# Shaping a nanobody against RsfS

A phenylalanine juts from a helix of the ribosomal silencing factor RsfS, and the starting nanobody in this run gathered its CDR2 loop around that ring. The target came from an unclassified Candidatus Omnitrophota bacterium.

Target sequence: MAAKKKVTLGKTITGKEKALKILSFALGKKAQDPIIIDIRSLSHFCDYFILCSGTSQRHARAIYEEVIKSSKKNKIGIHHCENDSSSSWLLVDYYDIIMHIFTEESREFYGIERLWREAKRIRIPKKVLGNTEFNS

Starting nanobody: QVQLQESGGGLVQPGGSLRLSCAASGSTSNIIAMGWYRQDPGKGRELVALISWLGKTRYAGSVKGRFTISRDNAKNTVYLEMSSLKPEDTAVYYCNAKPFGGSLRLENFWGQGTQVTVSS

Modelled complex:
Amino acid sequence: MAAKKKVTLGKTITGKEKALKILSFALGKKAQDPIIIDIRSLSHFCDYFILCSGTSQRHARAIYEEVIKSSKKNKIGIHHCENDSSSSWLLVDYYDIIMHIFTEESREFYGIERLWREAKRIRIPKKVLGNTEFNS
Amino acid sequence: QVQLQESGGGLVQPGGSLRLSCAASGSTSNIIAMGWYRQDPGKGRELVALISWLGKTRYAGSVKGRFTISRDNAKNTVYLEMSSLKPEDTAVYYCNAKPFGGSLRLENFWGQGTQVTVSS
């Protein structure tokens, strides 16, 4: 008599795997200069920041919209989204991960990654980045 | 919680100069940018000048070369030196502070506004 197979509810993606998947949505719209910052030892608000850049306000908005659309399609829950009126700094809040999308100018202007320069960066595998670095 | 106190507005003739000040108090350790926006009646607020915690500055094209923003970090105060003033610069000027935080919203704190009038 075969044992009945346990039905497992759908897999919940978390941690580094989740951050890399969210980043891949932005890279699909040619997001520039991605980094993932591990802030678990420095903050109780979330575990990771993802930062990336658009080459223009329009490009930053397109990345933002794609990230939201792809997250919903992949059943990755979004807590909050913000798009400032100029689309120079946009964010998508997933509770444990916050994605920041900047124009290049605004990223340099606000310099928020310098506030966490002592935090560890998560290594982004070449298979996630490969086409971007190879094609540049 | 950040409170912003503006001063320095007033009436000035075309070609004149004014200096606006904005002092921030309260929970100021997380402010990453401060500056000014201005507003005509019935319109939205437009950026005039902004200075980041790194000292980088940004200006609206209409004021570049005439206005200078600066910051006194010890007093959490920003200044807007306005010169070569034009009637088009007439507006209510609002101090703005942009906080930084981990779970962040792109929040802004605003002062009460100070009137600048450029008229003959």

All structures and binding effects here came from computation, with nothing measured. Numbering is sequential along each chain and follows no antibody scheme.

That phenylalanine was target F109. Nearby, the binder's CDR1 rested on target W89 and Y110, while CDR3 reached target W116 and the strand residues E82 and L91. A script made each step's edits on the working design, the best one so far.

## CDR3 and the target's strands

Step 1, L50Q+G102D+L104W+L106Y, raised computed binding and became the working design. Binder residue 106 moved from target E82, W89 and L91 to H80, while Q50 stayed against target F109. Binder D102 and W104 only grazed the surface. Elsewhere, binder K56 gained a salt bridge to target E108, and R58 a hydrogen bond to target Y110. No single edit could be credited.

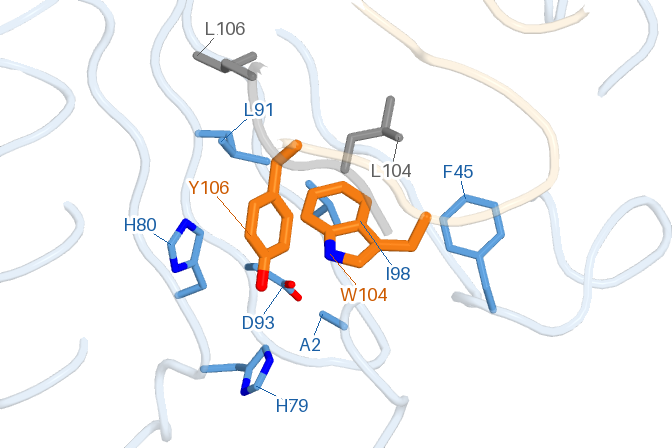
L106Y and L104W near target F45, H80 and L91, with old side chains gray, new ones orange and target residues blue. The close-ups each come from a single predicted structure, whose polar contacts are dashed; the discussion ignores those that don't recur across predictions.

Step 2, D102Y+W104E+Y106H, left predicted binding about the same and was not kept. Binder Y102 settled against target L42 and W116, and H106 against target F49, I98 and H100, but E104 found no lasting partner. New contacts did not guarantee a gain.

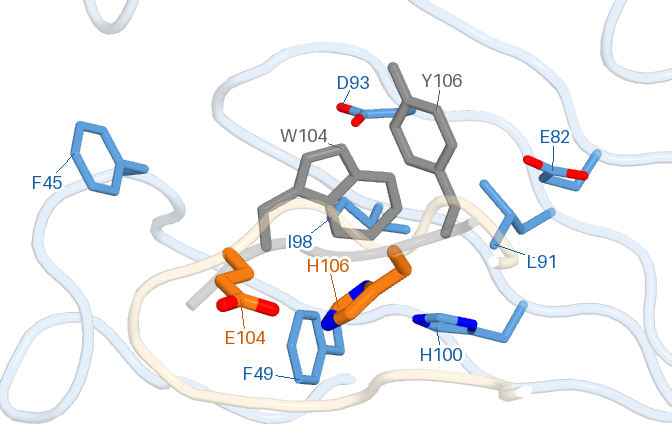
Y106H and W104E near target F45, F49, I98 and H100.

## The loops around target F109 and W89

Step 3, Q50L+K56N+W104A, underperformed in silico and was dropped. Binder N56 traded the salt bridge with target E108 for hydrogen bonds to the target backbone. Binder A104 lost a light touch on target F45, and R58 its bond to target Y110. Any of these losses may have mattered.

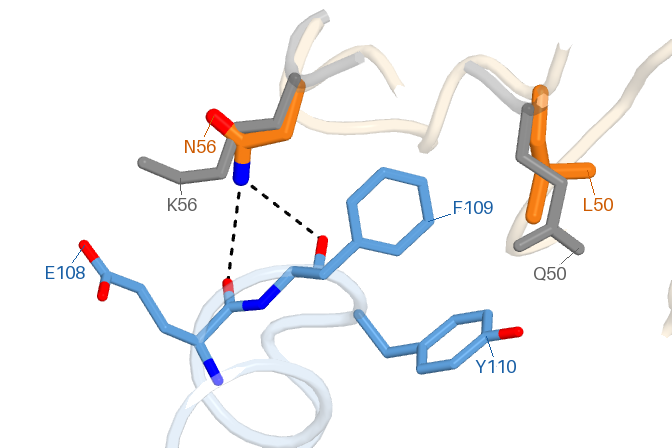
K56N and Q50L beside target E108, F109 and Y110.

With I32V+P99A+N108V in step 4, predicted binding was stronger, and all three edits carried forward. In CDR1, the smaller V32 kept target W89 and exchanged Y110 for I112. Binder A99 made no steady contact, and V108 only brushed target E82. Yet binder S103 gained target S43 and F45, and W104 reached target L42, suggesting that CDR3 had resettled.

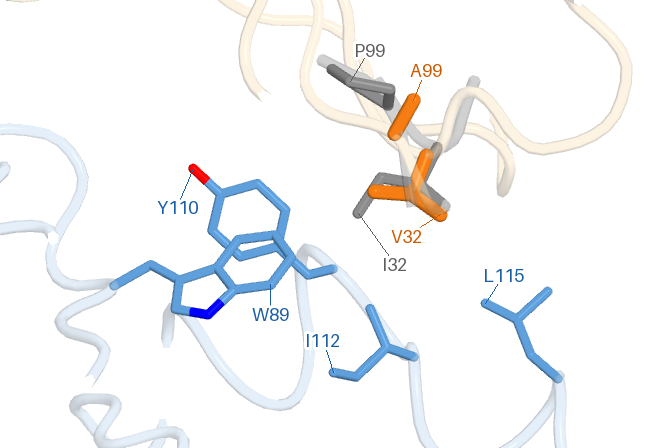
I32V and P99A with target W89, Y110 and I112.

Step 5, S52Q+L54F+Y106D, sent computed binding sharply down and was discarded. Binder S52 had hydrogen-bonded to the backbone of target F109, L54 had leaned on target R114, and Y106 by now lay against target E82, W89 and L91. The variant could not be placed reliably, so crowding in CDR2 or repulsion between aspartate and target E82 remained guesses.

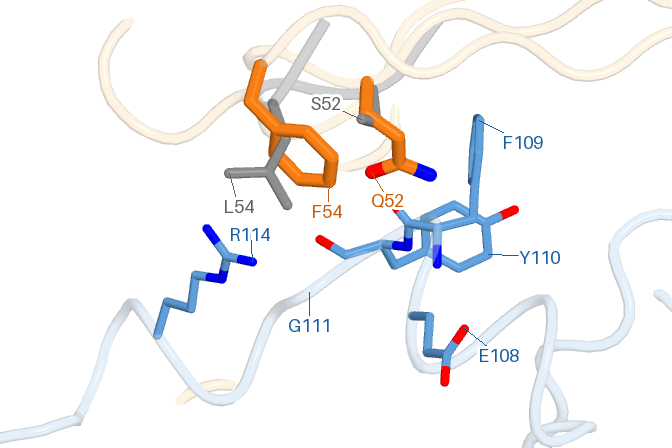
L54F and S52Q laid onto the earlier design's pose, near target F109, Y110 and R114.

Step 6 brought Q50L+S103G+W104G+Y106P and weaker predicted binding, so the working design stood. Leucine could not reproduce binder Q50's hydrogen bond to target Y110. In CDR3, G103 kept its backbone bond to target S43 but lost F45, G104 gave up packing against target L42, L115 and W116, and P106 held only target L91. The smaller side chains probably left hydrophobic surface uncovered.

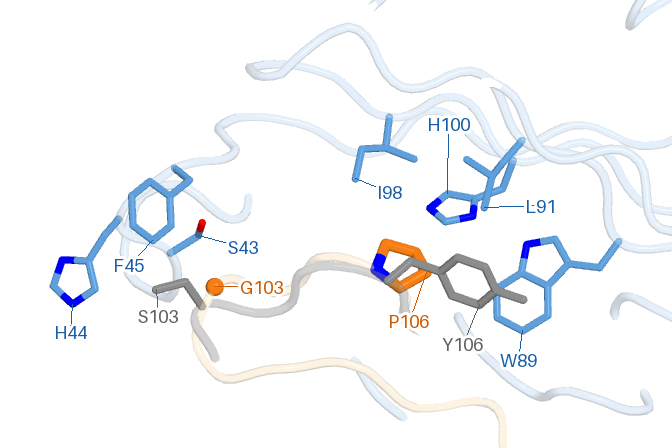
S103G and Y106P near target S43, F45, W89 and L91.

W53M alone lowered computed binding in step 7 and was set aside. Methionine at this CDR2 position still lay against target R114 and L115, but the hydrogen bond to the backbone of target Y110 disappeared, as did binder K56's to target E108. Tryptophan offers a ring NH that methionine lacks, a likely reason it suited this spot.

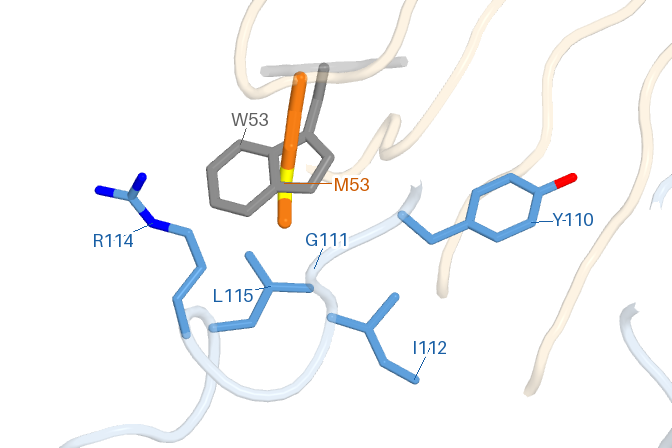
W53M beside target Y110, R114 and L115.

Step 8, V32H+L54Y+K56H+S103D, underperformed badly in silico and was not kept. Binder H32 and Y54 made new hydrogen bonds to the target backbone, but those from binder positions 52, 56 and 103 vanished. Bulkier rings may have displaced the existing network, although the new charge in CDR3 could also have contributed.

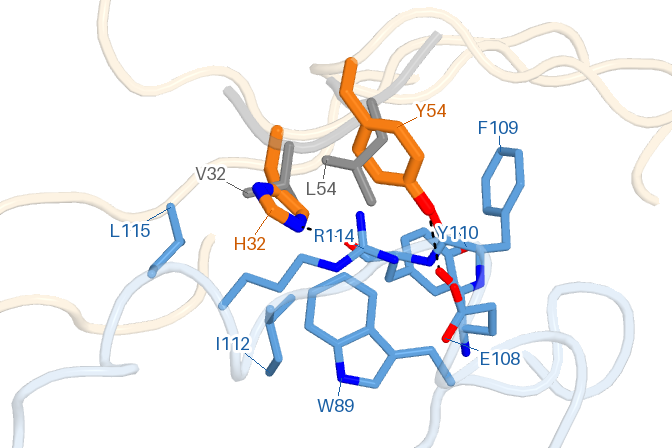
V32H and L54Y among target W89, E108, F109 and Y110.

## The middle of CDR3

Step 9, G101D, outperformed the working design in silico and replaced it. Neither glycine nor aspartate touched the target steadily, so direct contacts did not explain the gain. Further along the loop, binder R105 gained packing against target Y95 and a hydrogen bond to its backbone. Replacing a flexible glycine may have favored that loop shape.

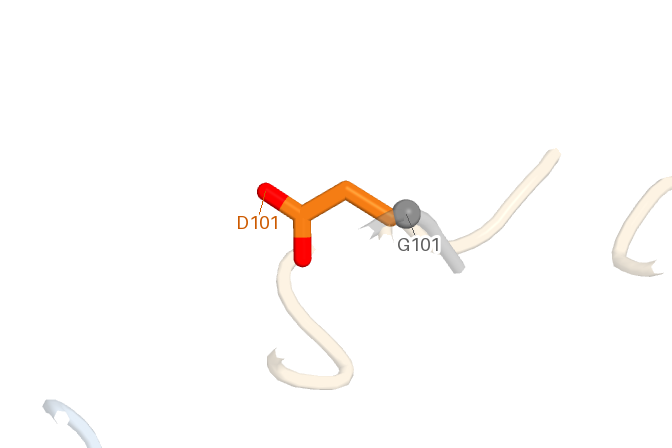
G101D, with no target residue close enough to be drawn.

## CDR2, CDR3 and the target's helices

After S52F in step 10, predicted binding was far weaker, and serine stayed. The ring met target F109 and Y110 but could not supply serine's hydrogen bond to the F109 backbone. Binder framework residues Y37 and L47 also lost contacts with target D84 and S86, as though the extra bulk had tilted the nanobody.

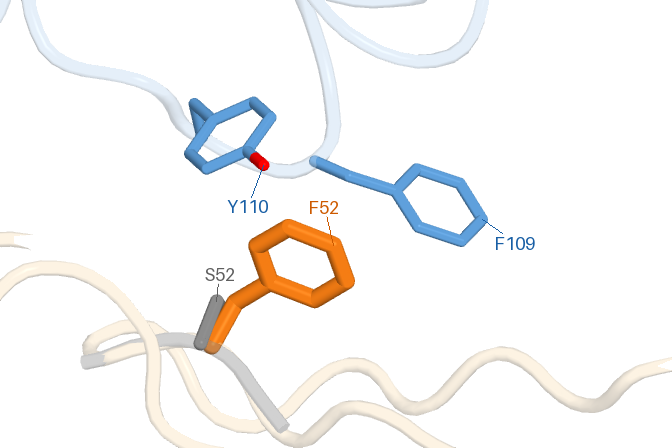
S52F against target F109 and Y110.

Step 11, Q50L+K56L+W104L+V108N, drove computed binding far down and was dropped. Both new CDR2 leucines still touched target F109, but their predecessors' hydrogen bonds to target Y110 and E108 were gone. Binder L104 gained target I39 and S43 while losing F49 and L115. Removing binder K56's positive charge from beside target R114 evidently did not offset the losses.

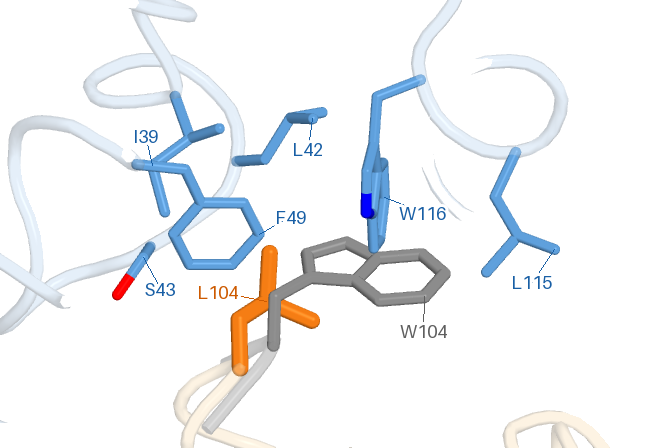
W104L among target I39, L42, F49, L115 and W116.

V32A+Q50L+K56G+W104F, in step 12, also left predicted binding much weaker and was discarded. Binder A32 no longer reached target I112, L50 lost target Y110, and G56 scarcely met target F109. Binder F104 kept most of tryptophan's neighbors, though not target L115, so the trouble may have lain largely in CDR1 and CDR2.

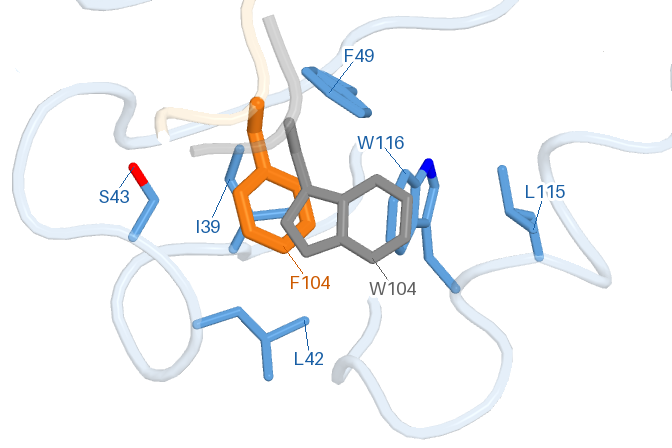
W104F near target L42, F49, L115 and W116.

Step 13, K56G+K98R+W104L, underperformed in silico, leaving the working design unchanged. Binder R98 preserved lysine's salt bridge to target D84 and its packing against target W89 and Y110. Likelier causes were G56 losing the bond to target E108 and L104 letting go of target F49 and L115.

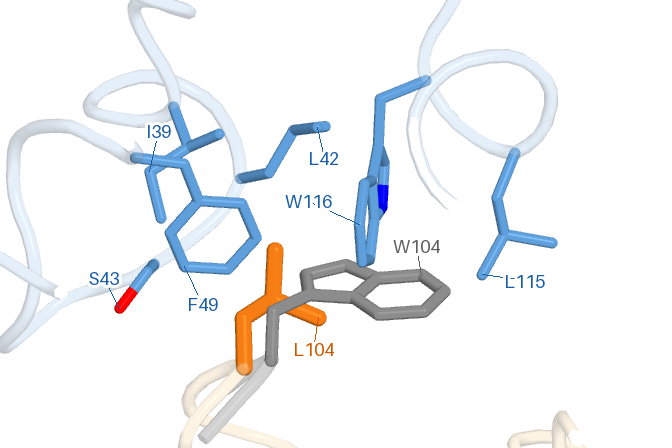
W104L with target L42, S43, F49 and L115.

With W53R+K98R+D102T+Y106R in step 14, computed binding fell steeply, and the edits were rejected. Binder R106 formed a salt bridge to target E82, but R98 this time lacked the one to target D84. Binder R53 lost target Y110 and R114, perhaps repelled by the latter's positive charge. Framework bonds to target D84 and S86 went too.

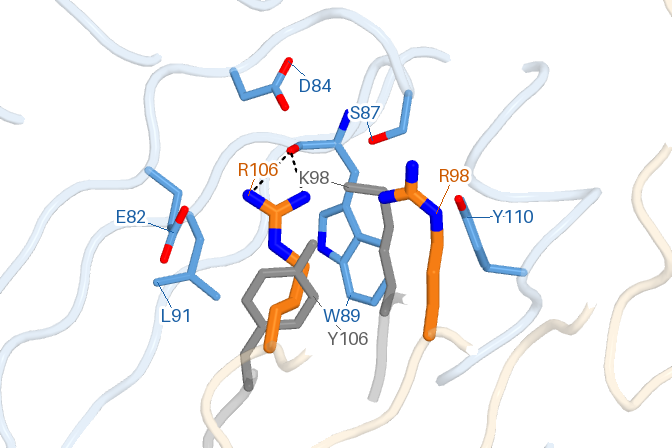
Y106R and K98R near target E82, D84, W89 and Y110.

Step 15, Q50L+S103G+W104A, weakened predicted binding and was not carried forward. Binder positions 50 and 58 both lost their hydrogen bonds to target Y110. In CDR3, G103 left target F45 and A104 retained only target F49. As in step 6, the polar and hydrophobic losses could not be separated.

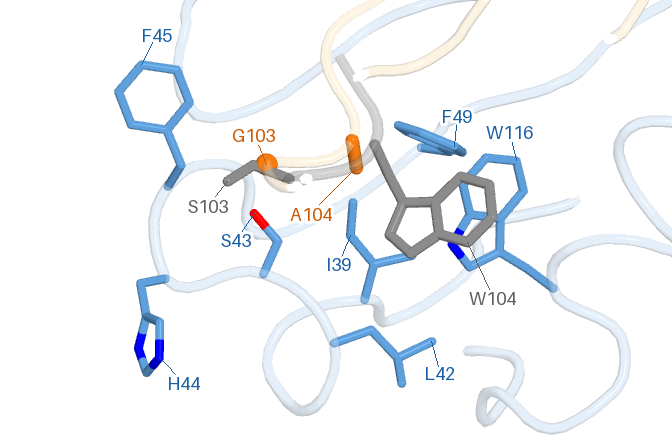
W104A and S103G near target L42, F45, F49 and W116.

Step 16, Q50R+S52F+T57S, greatly underperformed in silico and was dropped. Binder Q50 and S52 had hydrogen-bonded to target Y110 and F109, while T57 had only skimmed the latter. No trustworthy binding arrangement emerged for the variant, though step 10 suggested that S52F could account for much of the decline.

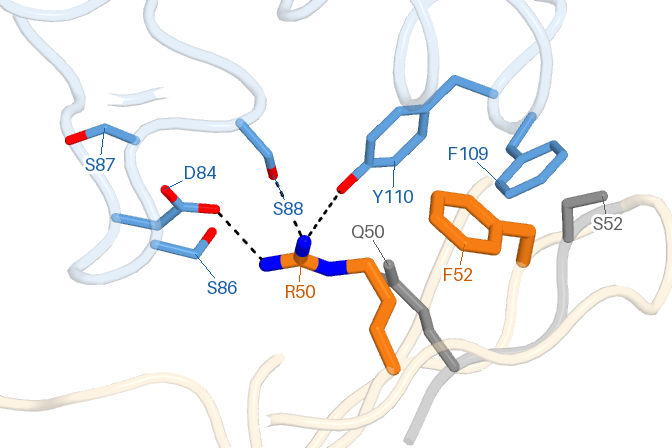
Q50R and S52F with target D84, S86, F109 and Y110.

## The whole interface

The best design came from step 9 and carried I32V+L50Q+P99A+G101D+G102D+L104W+L106Y+N108V. Its predicted binding was far stronger than the starting nanobody's, and its interface was modelled with confidence.

Final nanobody: QVQLQESGGGLVQPGGSLRLSCAASGSTSNIVAMGWYRQDPGKGRELVAQISWLGKTRYAGSVKGRFTISRDNAKNTVYLEMSSLKPEDTAVYYCNAKAFDDSWRYEVFWGQGTQVTVSS

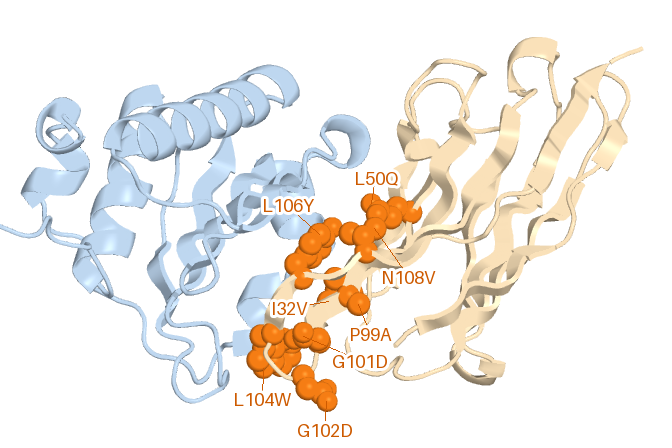
The final complex, with the target pale blue, the binder pale orange and side chains that differ from the start as orange spheres.

Around target F109 and Y110, the predictions favored packing combined with hydrogen bonds. Single edits gave the clearest evidence, supporting a small, polar serine at binder position 52 and tryptophan at 53. Binder Q50, K56 and R58 completed that network, although Q50 and K56 changed only alongside other residues and R58 was never edited.

In CDR3, the favored design placed aromatic F100 and W104 against target L115 and W116, and Y106 against target W89 and L91. The case for W104 and Y106 was less certain, since step 2 replaced both without a net loss. Positive binder K98 and R105 paired with target D84 and D93, and aspartate was preferred to glycine at binder position 101 despite making no steady contact.

The predictions disfavored bulk at binder position 52, losing the tryptophan at 53, and combinations that stripped hydrogen bonds from CDR2 while shrinking the side chains of CDR3.